# Mutations in a minibinder against proteasome assembly chaperone 3

The target was proteasome assembly chaperone 3 from Candidatus Bathyarchaeota.

Target sequence: MAFPKTTSKFIRENGKTFTVYLVEFENAIFSFFFEGESRKIGTMAVATPRTSTSPSSSSLMLGYKNANITRLLSEYLASKFQKIAVSSVFIYLEDDIHTNQILLKLAKSIEIPLT

Starting binder sequence: SELLKLEEKLQDPEVARKMLEGIIEYFKDPKVAELYDIEPHDVRRLERFHEKLFGGGEPPTKREMAILVAVLLALVILMMIAAAQAAQDNAHHH

Every structure and outcome here reflects how a prediction model saw the interface, and none was measured in a laboratory.

Design 1. The interface with the target after L78F was plausibly less stable in the prediction. In the starting binder, the first incumbent, Leu78 on helix 5 lay against the target's Phe32, Ile41 and Ser88. Phenylalanine kept only Ile41, while the binder's Tyr36 and Gln85 lost their packing against target Ile41 and Arg39, respectively. The rigid ring may have been too bulky for this spot.

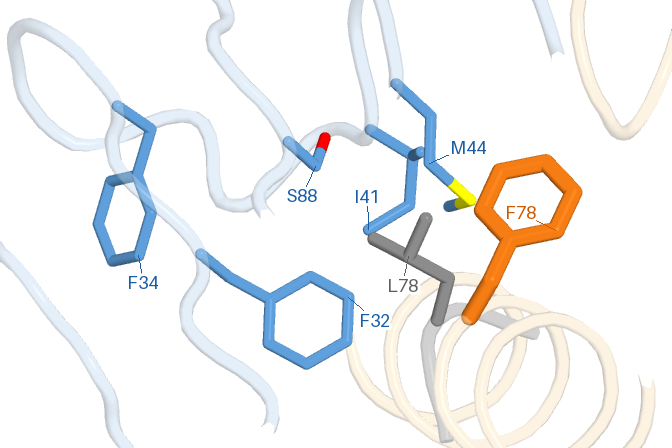
L78F with target Phe32, Phe34, Ile41, Met44 and Ser88, showing the old side chain in gray, the new one in orange and the target's residues in blue. In every panel, a dashed line is a polar contact in that particular model; only those that persist from model to model count as bonds in the text.

Design 2. The A70K variant's affinity for the target was estimated to be far lower than the incumbent's. Ala70, on binder helix 5, had rested on Phe30 in a target strand. With lysine, the binder could not be placed reliably, which suggested that a long, charged side chain did not suit this close, nonpolar contact.

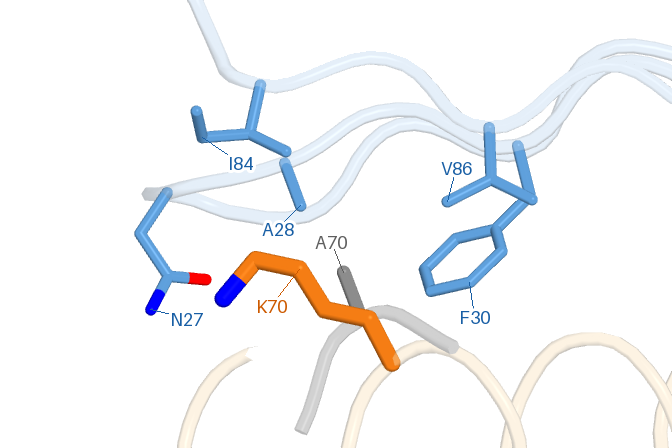
A70K beside target Asn27, Ala28, Phe30, Ile84 and Val86.

Design 3. A82W probably impaired binding, according to the model. Ala82, on binder helix 5, only grazed the target's Arg39, and tryptophan did no more than brush Arg39 and Lys40. The large ring apparently found little to pack against on this charged loop, though such light contacts did not fully explain the loss.

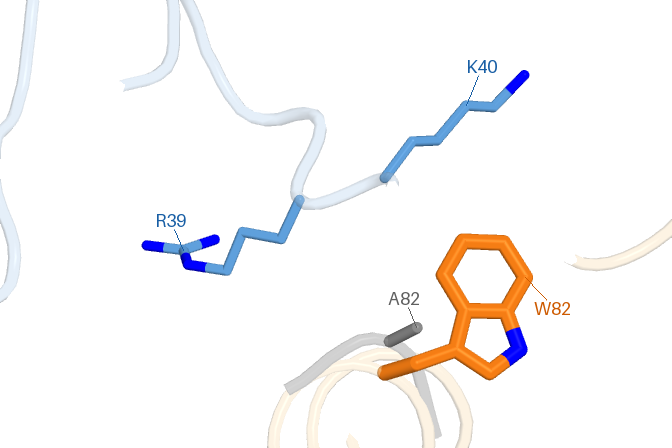
A82W near target Arg39 and Lys40.

Design 4. After L78H, the binder was predicted to bind more loosely. Histidine retained leucine's contacts with target Phe32 and Ile41 but not Ser88, and the binder's Glu7 and Leu73 both lost touch with target Phe25. As with phenylalanine, a stiff ring may have crowded the site, this time also bringing polar atoms against hydrophobic neighbors.

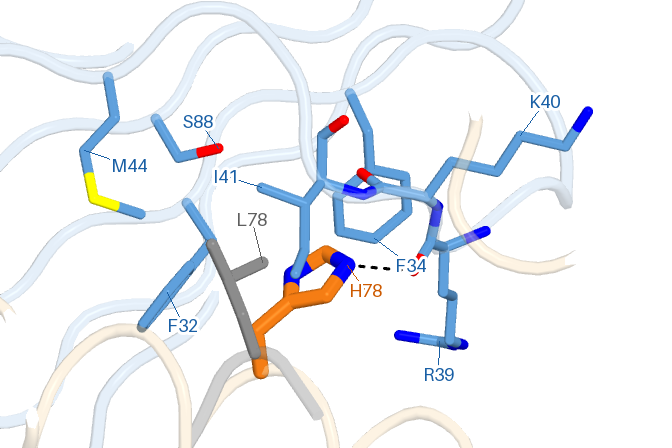
L78H among target residues including Phe32, Phe34, Ile41 and Ser88.

Design 5. The modelled interface after V71N was plausibly much less stable. Val71, on binder helix 5, had nestled against the target's Val46 and Met61, and the mutant gave no trustworthy bound structure. Asparagine is close to valine in size, so the likelier problem was burying an amide without hydrogen-bond partners.

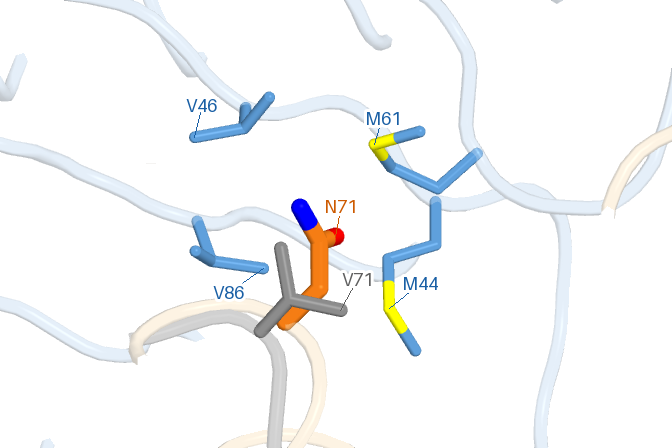
V71N with target Met44, Val46, Met61 and Val86.

Design 6. The Q11L variant's affinity was estimated to be lower than that of the incumbent. Neither glutamine nor leucine at this position on binder helix 1 touched the target consistently. Elsewhere, the binder's Leu73 lost its contact with target Phe25. An indirect shift was possible, but nothing at the mutated site accounted for the result.

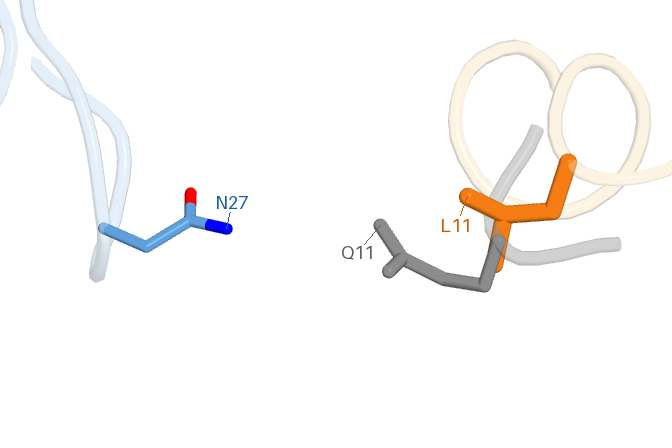
Q11L and target Asn27.

Design 7. A74K was predicted to impair binding severely. Ala74, on binder helix 5, had been tucked among the target's Phe30, Met44 and Val86, and with lysine the model found no convincing complex. A hydrophobic recess that accommodated a methyl group presumably had neither room for lysine nor a way to offset its charge.

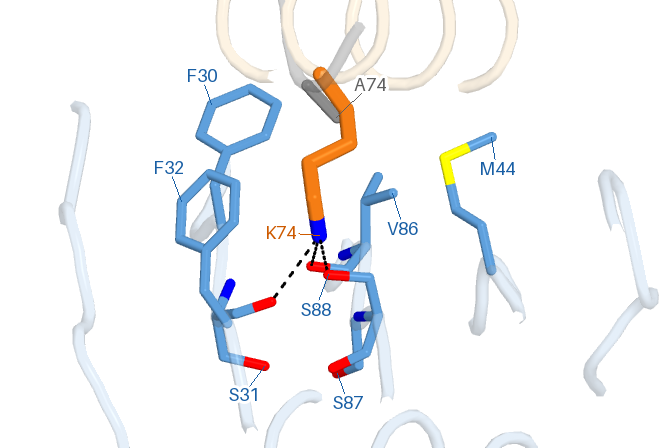
A74K among target residues including Phe30, Phe32, Met44 and Val86.

Design 8. After F49Y, the binder was expected to bind tighter, and this variant became the incumbent. Phe49, on binder helix 4, had leaned on the target's Met61, and tyrosine did the same, preserving a favorable pairing of aromatic ring and methionine. The added hydroxyl may have suited a partly exposed position, but the unchanged contact left the gain unexplained.

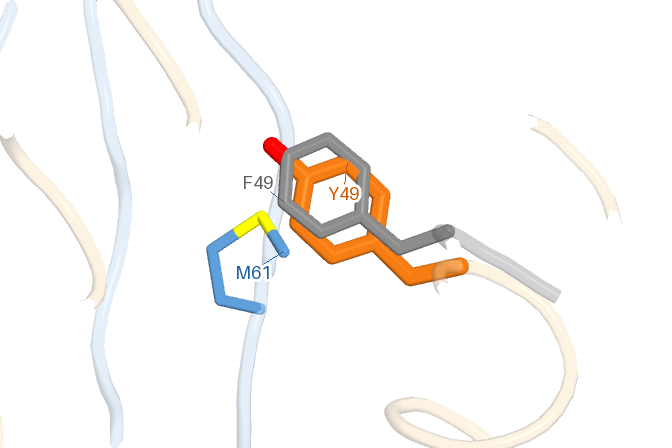
F49Y beside target Met61.

Design 9. The predicted interface after L73Y was plausibly far less stable than that of the F49Y incumbent. Leu73, on binder helix 5, had fitted against the target's Phe25 and Phe30, whereas the mutant's placement was uncertain. Aromatic neighbors do not guarantee room for another ring, and tyrosine was perhaps too long or too polar at its tip.

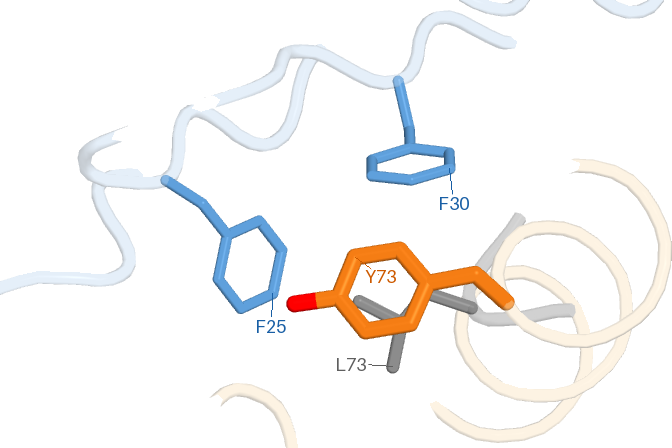
L73Y with target Phe25 and Phe30.

Design 10. The L78G variant's affinity was estimated to be far higher than the incumbent's, and the mutation was carried forward with F49Y. In the incumbent, binder Leu78 had pressed on target Phe32, Phe34 and Ile41. Glycine only skimmed Phe32 and Ile41, and the binder's Ile38 also lost its contact with Ile41. The contacts alone did not explain the gain. Taken with the two rings tried here, the result suggested that even leucine was crowded, and that removing it let helix 5 sit more comfortably.

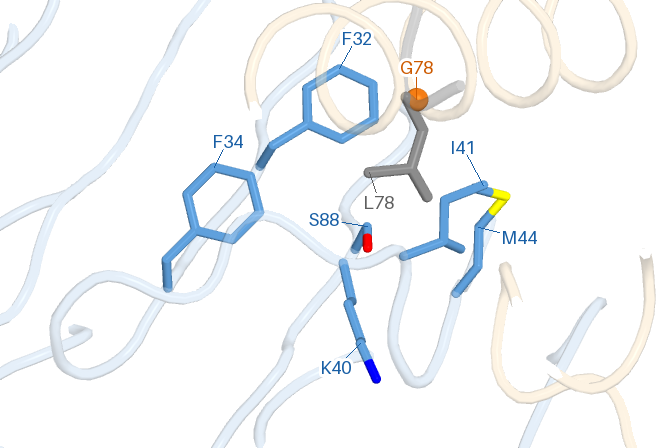
L78G among target residues including Phe32, Phe34 and Ile41.

Design 11. L46T probably impaired binding greatly, as modelled against the incumbent carrying F49Y+L78G. Leu46, on binder helix 4, had packed against target Leu62, while threonine instead hydrogen-bonded to the backbone of target Met61. The binder's Asp37 gained a salt bridge to target Lys65. Binder Asp42 now touched target Gly63 but lost its hydrogen bond to that backbone and its contact with Leu62, and binder Ile81 parted from target Phe34. The new polar interactions apparently could not repay what was lost.

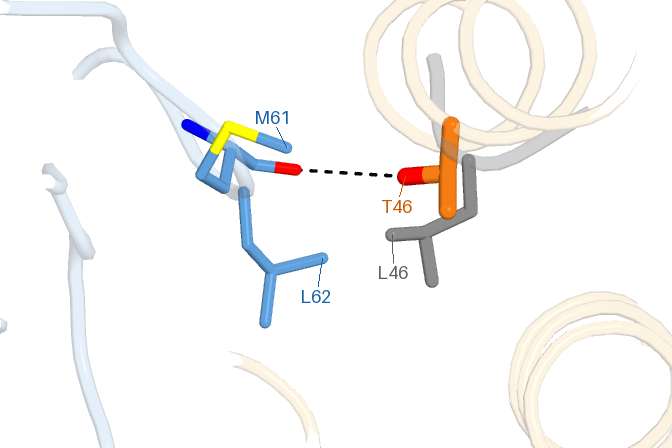
L46T beside target Met61 and Leu62.

Design 12. After G78P, the binder was predicted to bind much more loosely. Binder Gly78 had made only glancing contact with target Phe32 and Ile41, and proline left no dependable binding mode. Proline lacks the backbone amide hydrogen that a helix uses for bonding, so it may have distorted helix 5.

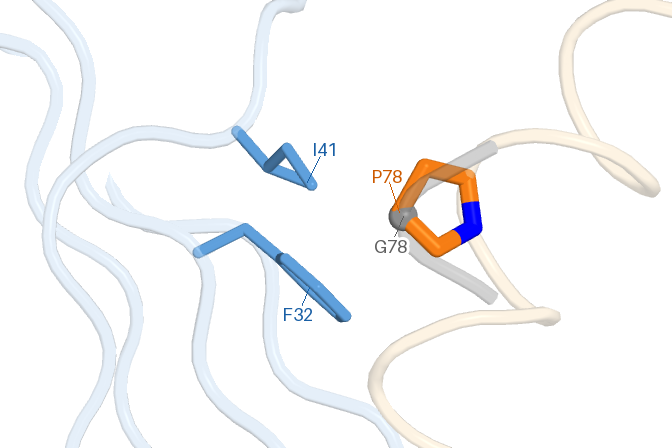
G78P with target Phe32 and Ile41.

Design 13. The computed interface after L4M was plausibly as stable as before, so the incumbent stayed. Leu4, on binder helix 1, had touched the target's Pro4 and Phe25, while methionine kept only Pro4. This patch seemed to tolerate another hydrophobic side chain of similar size.

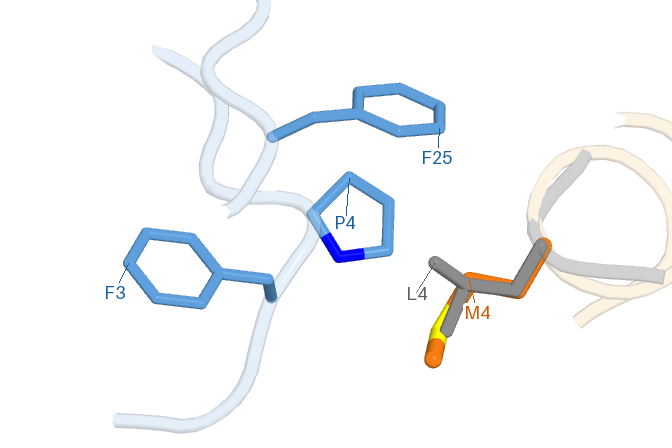
L4M near target Phe3, Pro4 and Phe25.

Design 14. The I77R variant's affinity was estimated to be far below the incumbent's. Ile77, on binder helix 5, had covered Val23, Phe30 and Phe32 on the target's strands, and the arginine variant could not be positioned with any certainty. Burying a charged guanidinium group on that oily surface was probably too costly.

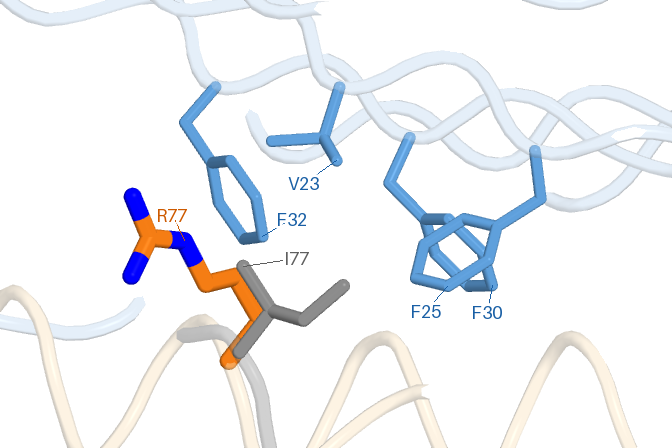
I77R with target Val23, Phe25, Phe30 and Phe32.

Design 15. D37N probably improved binding in the model, and it joined the incumbent. Asp37, in a binder loop, had made no lasting contact with the target. Asparagine lay against target Lys40 and hydrogen-bonded to the backbone of target Ile41. A neutral amide sheds water more easily than a carboxylate and can also donate hydrogen bonds, either of which may have helped it approach.

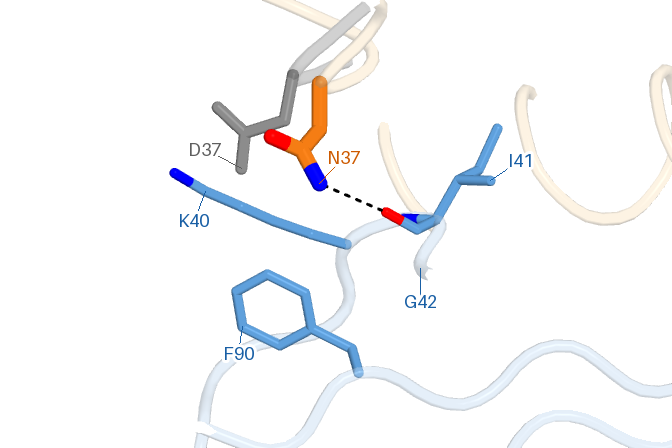
D37N beside target Lys40, Ile41, Gly42 and Phe90.

Design 16. After Q85H, the binder was expected to bind about as before, and the incumbent was retained. Gln85, on binder helix 5, had rested on target Arg39 and hydrogen-bonded to its backbone. Histidine kept the packing but bonded to the backbone of target Glu37 instead, apparently an even exchange.

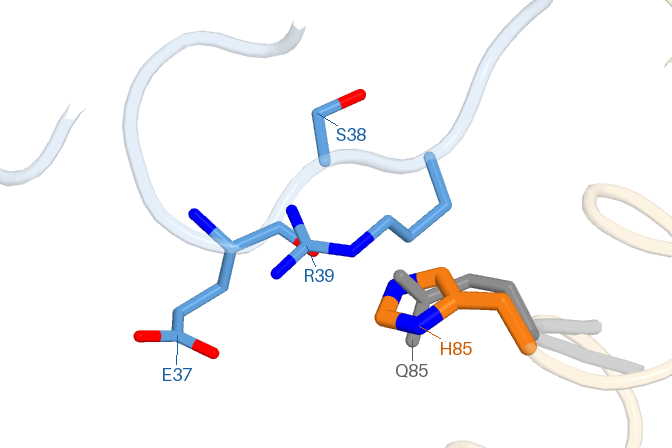
Q85H with target Glu37, Ser38 and Arg39.

The best design overall carried D37N+F49Y+L78G. It was predicted to bind far better than the starting binder, and its interface was modelled with confidence.

Final binder sequence: SELLKLEEKLQDPEVARKMLEGIIEYFKDPKVAELYNIEPHDVRRLERYHEKLFGGGEPPTKREMAILVAVLLALVIGMMIAAAQAAQDNAHHH

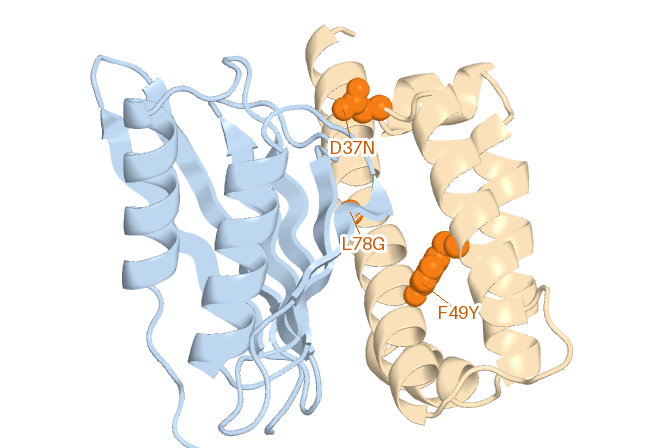
The final complex, with the target in pale blue, the binder in pale orange and the changes D37N+F49Y+L78G as orange spheres.

The predictions favored a binder that laid a closely fitting nonpolar helix across the target's strands. On binder helix 5, this meant small residues at Ala70 and Ala74, both against target Phe30, and aliphatic ones at Val71, Leu73 and Ile77, which together covered target Val23, Phe25, Phe30, Phe32, Val46 and Met61. The binder's Ile67, Leu75 and Ile81 extended that face but were never varied. At binder position 78, glycine was the best residue tried, despite making little contact.

Beside this core, the predictions favored leucine at binder position 46 against target Leu62, tyrosine at 49 against target Met61, and asparagine at 37 reaching the backbone of target Ile41. Binder positions 4 and 85 accepted methionine and histidine, respectively, without clear gain. The changes to avoid were charged or polar side chains in the hydrophobic core, rings at binder positions 73, 78 and 82, proline within helix 5 and, for unclear reasons, leucine at position 11.